A leucine on one of the target's helices lies at the heart of this site, ringed by side chains from a nanobody's framework and CDR3. The target is a NifU C-terminal domain-containing protein of the NIF iron-sulfur cluster assembly system, from Candidatus Azambacteria.

Target: MTKDSKAKIRKVLNAIRPALALHAGDVELVDFEKKSGVVTLRLKGGCMACPFSPMTGKEIEKILKREAAEVKKVKIIN

Starting nanobody: DVQLVESGGGSVQAGGSLRLSCAASGRTSNLAVDAWFRQAPGKEREFVVAIILALGSTSYADSVKGRFTISVDNAKDTVYLQMNSLKPEDTAVYYCAAVETDEDTGEPTPYWGLGTQVTVSS

Predicted structure:
């Protein structure tokens, strides 16, 4: 179950990655805690510093929650 | 290579509407993203909206949600941005953008238009 959830999350993130390229950005899945529903992501590239970046943590969280019901919260780390 | 040309910009009073067009040429079946960005004087370019084709989903910046709508006419290879309830804060050069991915490597290539000016007077 946890393995299936991570695979779904990776598929959604891979679909988002081209959009992050508009700001030379990228995203990496660090961890998913099934009990809490917390996904930990590392955002990379120039888009991390831009205000209103197209794929901010908030926007990625919205998409992940829509596509993977197990996701409750997204944390961004460096 | 993809070429993008925006049109439909202009001046409008606050509360008004404008529709921007982005005519595309040279597109392939490897299209991954259609998007609009904007840049106000003295500010960084900022995200407005993107269609993420692999998900069939659309993401709007919070500042424009409920007021702006992106649409695509595939027969005309044209992307539109309908802007309603315009505010002076929406004044900017608006750029359309697209991303295609390499069929073999998946590497994304971004393409940008030259921009169209939108001015909203109070």
């Amino acid at each position: 179950m946890t393995k299936d959830s991570k695979a779904k999350i990776r598929k959604v993130l891979n679909a988002i990655r081209p959009a992050l390229a508009l700001h030379a950005g990228d995203v990496e899945l660090v961890d998913f805690e099934k009990k809490s529903g917390v996904v930990t992501l590392r955002l990379k590239g120039g888009c991390m510093a831009c205000p209103f970046s197209p794929m901010t943590g908030k926007e990625i969280e919205k998409i992940l929650k829509r596509e993977a019901a197990e996701v409750k919260k997204v944390k961004i780390i460096n | 290579d993809v070429q993008l040309v925006e049109s439909g910009g202009g001046s409008v009073q606050a509360g008004g509407s404008l529709r921007l067009s982005c005519a595309a040429s040279g597109r392939t079946s490897n299209l991954a993203v259609d998007a609009w960005f904007r840049q106000a004087p003295g500010k960084e370019r900022e995200f407005v909206v993107a269609i993420i084709l692999a998900l069939g989903s659309t993401s709007y910046a919070d500042s424009v949600k409920g007021r702006f709508t992106i649409s695509v006419d595939n027969a005309k290879d044209t992307v539109y941005l309908q802007m309603n309830s315009l505010k002076p804060e929406d004044t900017a050069v608006y750029y359309c953008a697209a991303v295609e991915t390499d069929e073999d490597t998946g590497e994304p290539t971004p393409y940008w238009g030259l921009g169209t000016q939108v001015t909203v007077s109070s």

Every complex here is a computed model, so each binding outcome is a prediction rather than a measurement. Residues are numbered sequentially along each chain, without an antibody numbering scheme, and all swaps are in the binder.

The central leucine is the target's Leu22. Nearby, the binder's CDR1 rests on target Pro18 and Ala19, while CDR2 reaches target Val12 and Ala15. This starting design is the first running best.

## Mutant 1: CDR2 and CDR3

The A54V/L55K/T58D/P110Y mutant's engagement with the target likely fades sharply. Originally, binder Ala54 and Leu55 cover target Ala15, Leu55 also touches Val12, and binder Pro110 meets target Leu22. Lysine may suit that nonpolar patch poorly, but no reliable pose emerges to separate the swaps.

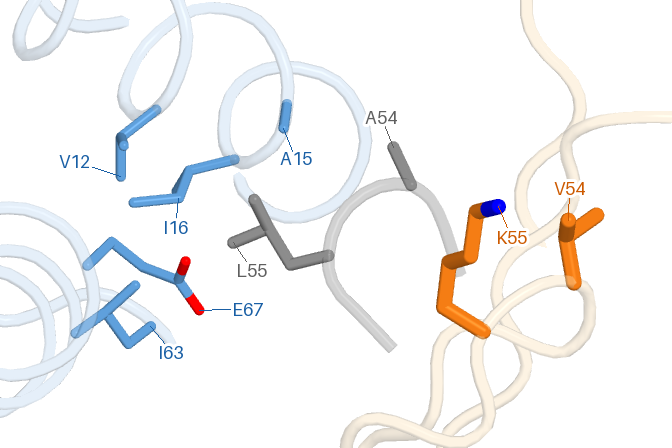
L55K and A54V, overlaid on the earlier pose near target Val12 and Ala15, with old side chains gray, new ones orange and target residues blue. These views use one predicted model apiece and draw its polar contacts as dashes; the discussion ignores those that don't recur across predictions.

## Mutant 2: Positive charges

Set against the running best, L55R/S59K is predicted to bind far less well. Binder Leu55 again trades its hydrocarbon side chain for a charged one, while Ser59 only grazed target Glu59 and Ile63. The model cannot settle on a pose, though losing leucine is a plausible cause.

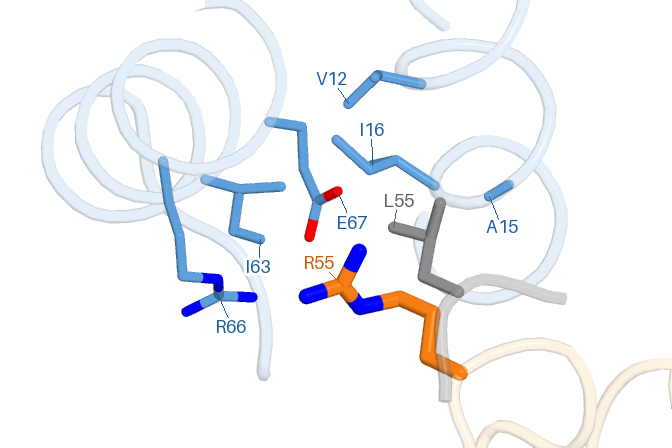
L55R near target Val12, Ala15 and Arg66.

## Mutant 3: CDR1 and CDR2

A32G/V33I/I52T/T58I greatly weakens predicted binding. Binder Ala32 and Val33 sit against target Pro18, with Val33 also on Ala19. Removing one methyl group and adding another could spoil that fit, but the mutant's placement is too uncertain to tell.

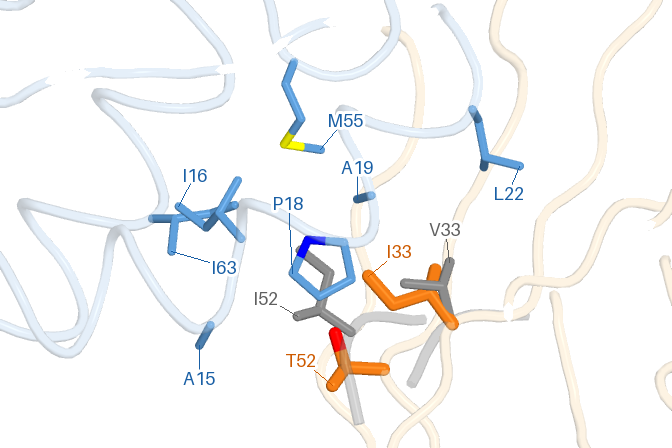
V33I and I52T, overlaid on the earlier pose near target Pro18, Ala19 and Ile63.

## Mutant 4: Charge and bulk

With A32D/A35R/I52F/S59E, engagement likely falls steeply, and no dependable pose remains. Small binder alanines beside target Pro18 and Leu22 become charged, and a new glutamate lands near target Glu59. Buried charge, crowding or repulsion could each contribute.

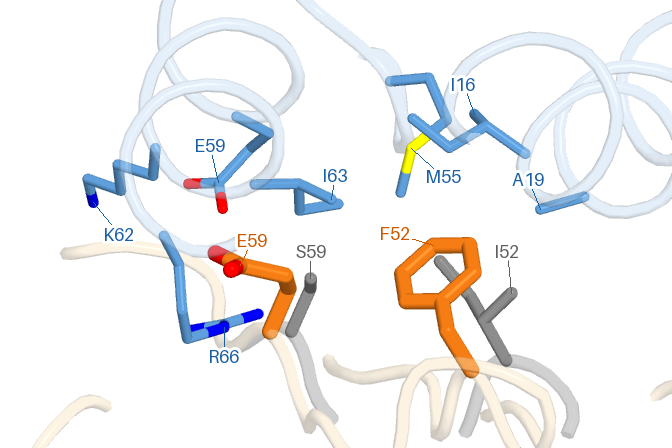
I52F and S59E, overlaid on the earlier pose near target Met55, Glu59 and Ile63.

## Mutant 5: Positions 57 and 101

S57Y/T101Q comes out ahead in predicted binding and becomes the running best. Binder Ser57 only brushed target Arg66, whereas tyrosine lies against Ile63 and Arg66 and hydrogen-bonds to the target's Glu59. Binder Ile52 also settles onto target Ile16 and Ala19, although binder Asp62 loses its salt bridge to target Lys62. Gln101 touches target Pro18 just as threonine did, so tyrosine is the likelier contributor, though it is not tested alone.

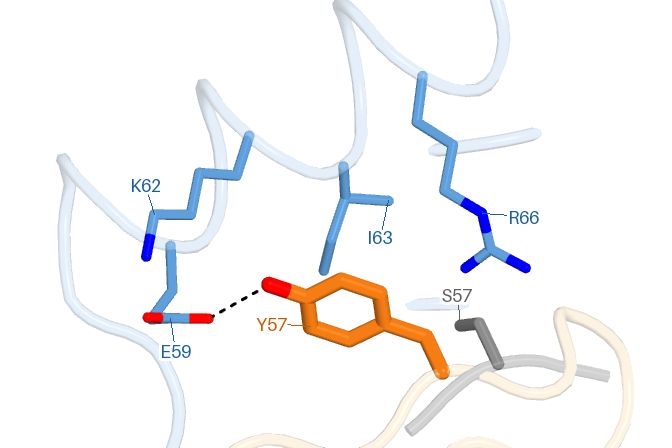
S57Y among target Glu59, Lys62, Ile63 and Arg66.

## Mutant 6: Glutamate and leucine

Y57E/Q101L weakens modelled binding. Binder Glu57 forms a salt bridge with target Arg66, but sits near the target's negative Glu67 and gives up the Glu59 hydrogen bond and Ile63 packing. Binder Leu101 still touches target Pro18. The ion pair seems a poor exchange for the ring.

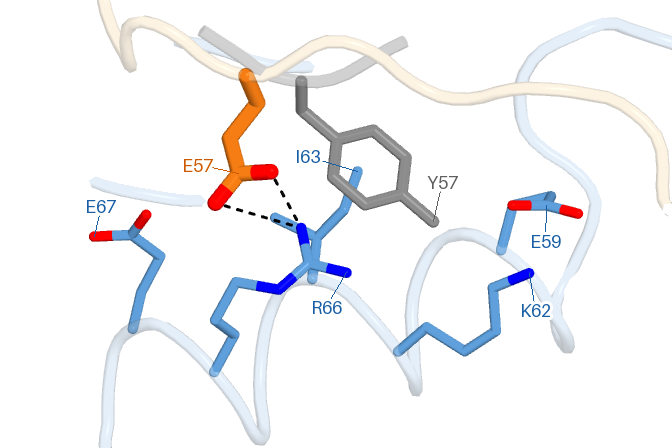
Y57E near target Glu59, Arg66 and Glu67.

## Mutant 7: Lysine and arginine

The G56K/Y57R mutant's engagement likely fades. Binder Arg57 pairs with target Glu59 and keeps Ile63, but approaches the target's positive Arg66, while binder Lys56 finds no lasting partner. This patch carries both charges, so either sign at position 57 apparently meets some repulsion.

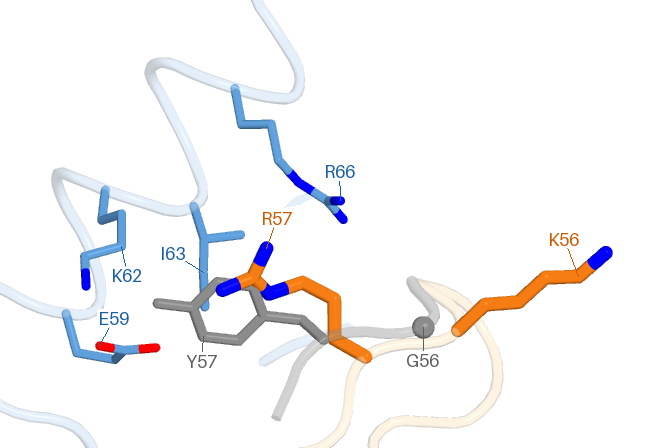
Y57R and G56K near target Glu59, Ile63 and Arg66.

## Mutant 8: Nonpolar side chains

Against the running best, V33P/Y57L/S59V/A97V is computed to be far inferior, with no trustworthy pose. Binder Tyr57 and Ser59 both hydrogen-bond to target Glu59, which leucine and valine side chains cannot do. Proline at position 33 may also distort CDR1.

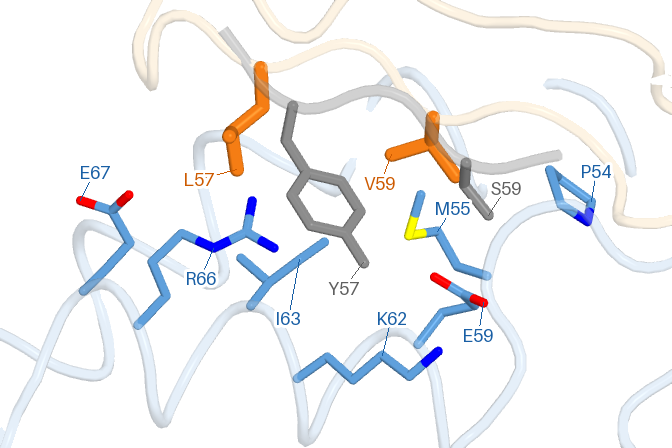
Y57L and S59V near target Glu59, Ile63 and Arg66.

## Mutant 9: Around the rim

A32K/G56D/T58P/P108N leaves predicted binding about unchanged, and the running best stays. Binder Lys32 and Asn108 preserve contact with target Pro18, though position 108 lets go of Ala21. Binder positions 56 and 58 hardly engage the target before or after, suggesting a tolerant rim.

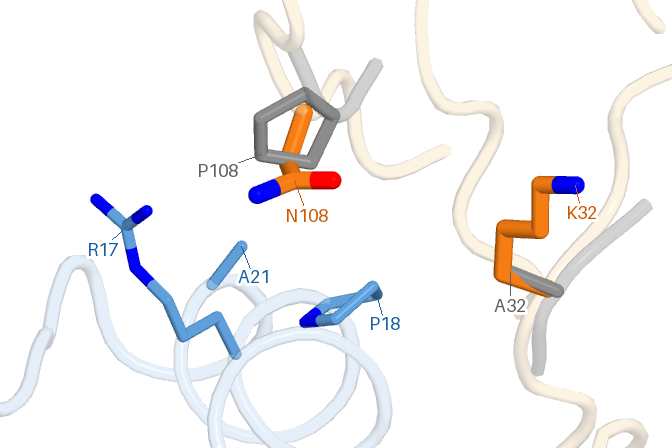
P108N and A32K near target Arg17, Pro18 and Ala21.

## Mutant 10: Leucine and proline

Engagement likely declines with G56L/S59P. Proline lacks the hydroxyl of binder Ser59, and the hydrogen bond to target Glu59 disappears. Binder Leu56 makes no steady contact, and Tyr57 slips off target Arg66, perhaps because the swaps reshape CDR2.

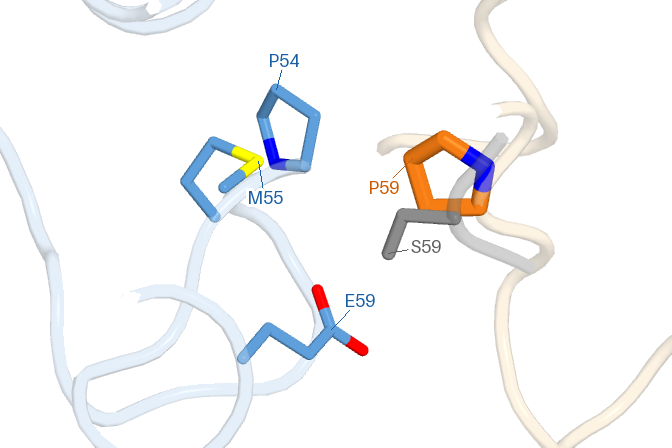
S59P near target Pro54, Met55 and Glu59.

## Mutant 11: Mostly CDR2

I52Q/L55P/Y57W/Q101E falls far behind the running best in predicted binding. Binder Gln52 trades broad nonpolar packing for a hydrogen bond to the target's Ala15 backbone. Binder Pro55, lacking a backbone NH, loses leucine's hydrogen bond to target Arg66. Binder Trp57 shifts toward target Ala19 and Met55, and neither it nor Ser59 bonds to target Glu59.

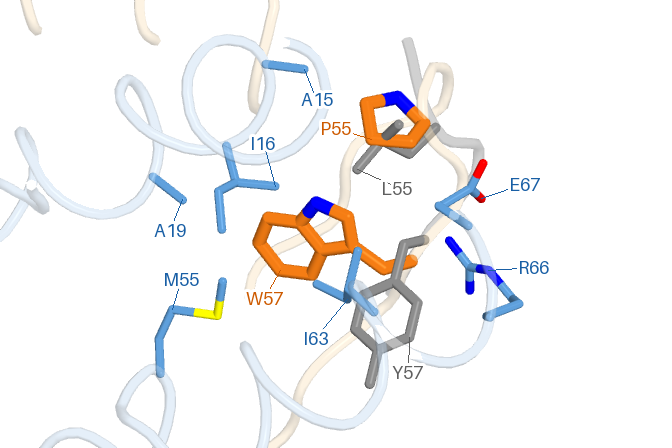
Y57W and L55P near target Ala15, Met55, Ile63 and Arg66.

## Mutant 12: Larger side chains

A32L/L55K/V99W/P108Y sharply weakens computed binding, and the pose becomes uncertain. Binder Val99 fits against target Pro18 and Leu22, where tryptophan may be too large. Leu55 is also replaced, so crowding is only one possible explanation.

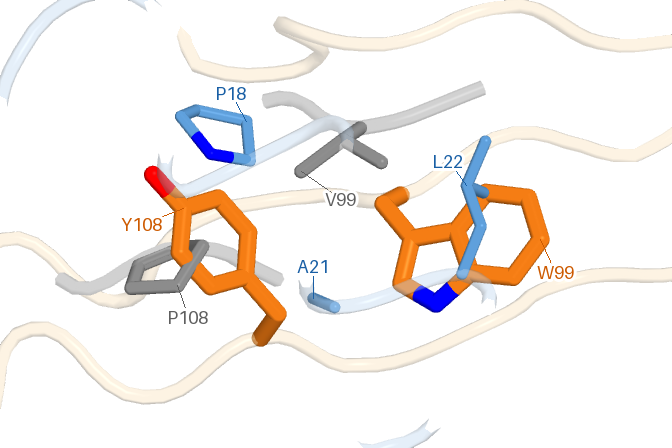
P108Y and V99W near target Pro18, Ala21 and Leu22.

## Mutant 13: Along CDR3

The E107R/P110I mutant's engagement likely intensifies, making it the running best. Binder Pro110 now only skims target Leu22, whereas isoleucine presses against both Ala21 and Leu22. Position 107 has no steady partner either way. Better nonpolar packing is the natural reading, though the charge reversal could also matter.

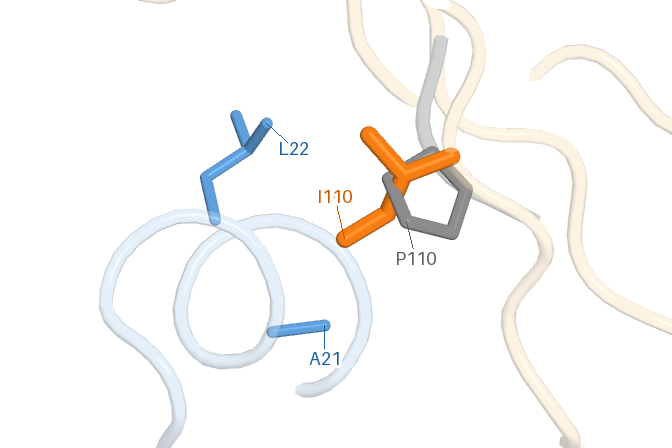
P110I beside target Ala21 and Leu22.

## Mutant 14: All three loops

Compared with the running best, L31I/A32K/G56D/P108N is predicted to be superior, and it is carried forward. Binder Asn108 touches target Pro18 as well as Ala21, Lys32 stays on Pro18, and Ile31 and Asp56 make little or no contact. Other contacts lapse, so the interface does not clearly explain the gain. Mutant 9 shares three swaps, but has T58P instead of L31I and a different parent.

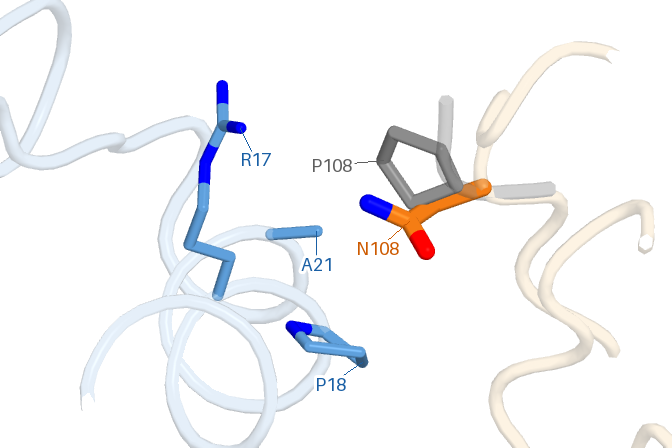
P108N beside target Arg17, Pro18 and Ala21.

## Mutant 15: Glutamates, valine and phenylalanine

K32E/L55V/D56E/V99F greatly weakens modelled binding, leaving no convincing pose. Valine shortens the binder's Leu55, which lay against target Ala15 and Glu67, while phenylalanine enlarges Val99 beside target Pro18 and Leu22. Staying hydrophobic may not suffice when the shape changes.

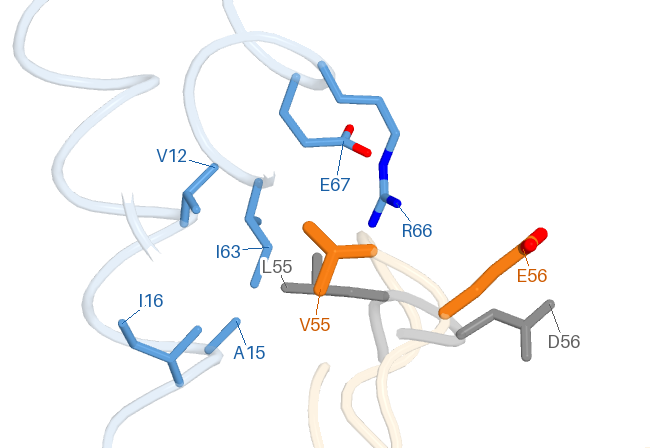
L55V and D56E near target Ala15, Arg66 and Glu67.

## Mutant 16: CDR2 and position 110

With A50S/Y57E/S59T/I110P, engagement likely weakens. Binder Glu57 makes salt bridges to target Lys62 and Arg66 but faces the target's like-charged Glu59, to which binder positions 57 and 59 no longer hydrogen-bond. Restoring proline at position 110 also loosens contact with target Leu22.

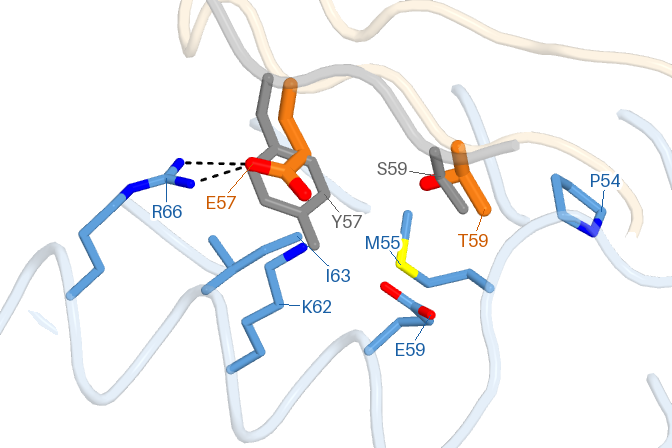
Y57E and S59T near target Glu59, Lys62 and Arg66.

## Mutant 17: Aromatics in CDR3

Beside the running best, Q101W/I110Y is predicted to bind much more poorly. Binder Tyr110 touches target Ala21 but abandons Leu22, and Trp101 loses even glutamine's faint contact with target Pro18. The rings seem unable to seat where the smaller side chains do.

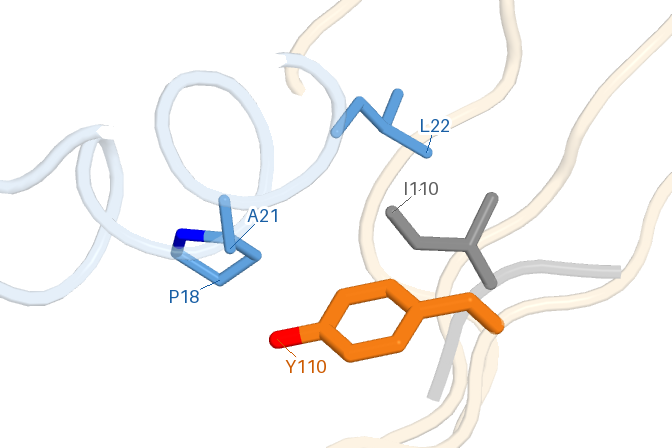
I110Y near target Pro18, Ala21 and Leu22.

## Mutant 18: Aromatics in CDR1 and CDR2

K32Y/I52L/L55Y/Y57W markedly weakens predicted binding. Binder Tyr55 keeps leucine's contacts and adds target Ile63, but Tyr32 leaves target Pro18 and Leu52 leaves Ala19. Binder Trp57 again turns toward target Met55, and the hydrogen bonds to target Glu59 vanish. Its new packing apparently cannot make up for these losses.

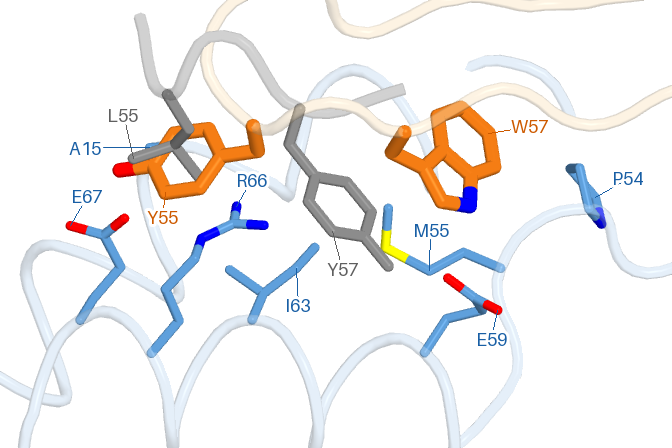
L55Y and Y57W near target Ala15, Met55, Glu59 and Ile63.

## What the target wants

The best design overall is mutant 14, which carries L31I/A32K/G56D/S57Y/T101Q/E107R/P108N/P110I. It has a confidently modelled interface and is predicted to bind far better than the start.

Final nanobody: DVQLVESGGGSVQAGGSLRLSCAASGRTSNIKVDAWFRQAPGKEREFVVAIILALDYTSYADSVKGRFTISVDNAKDTVYLQMNSLKPEDTAVYYCAAVEQDEDTGRNTIYWGLGTQVTVSS

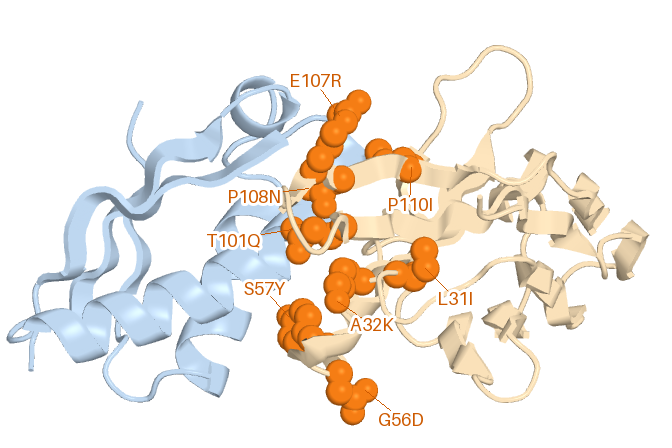
The final complex, with the target pale blue, the binder pale orange and side chains that differ from the start as orange spheres.

Because swaps always come in groups, preferences at single positions are inferences. The predictions favor close nonpolar cover of the target's Ala15 to Leu22 stretch: binder Leu55 on Ala15, Ile52 on Ile16 and Ala19, Val33 and Val99 around Pro18, and Phe37 and Ile110 on Leu22. At the rim, binder Lys32 and Asn108 show that target Pro18 accepts polar neighbors.

On the target's charged helix, the models favor neutral hydrogen bonders. Binder Tyr57 lays its ring against target Lys62, Ile63 and Arg66, and both it and Ser59 bond to target Glu59.

The predictions argue against charge or tryptophan at binder position 57, aromatic rings at 99 and 110, and replacing Ile52, Leu55 or Ser59.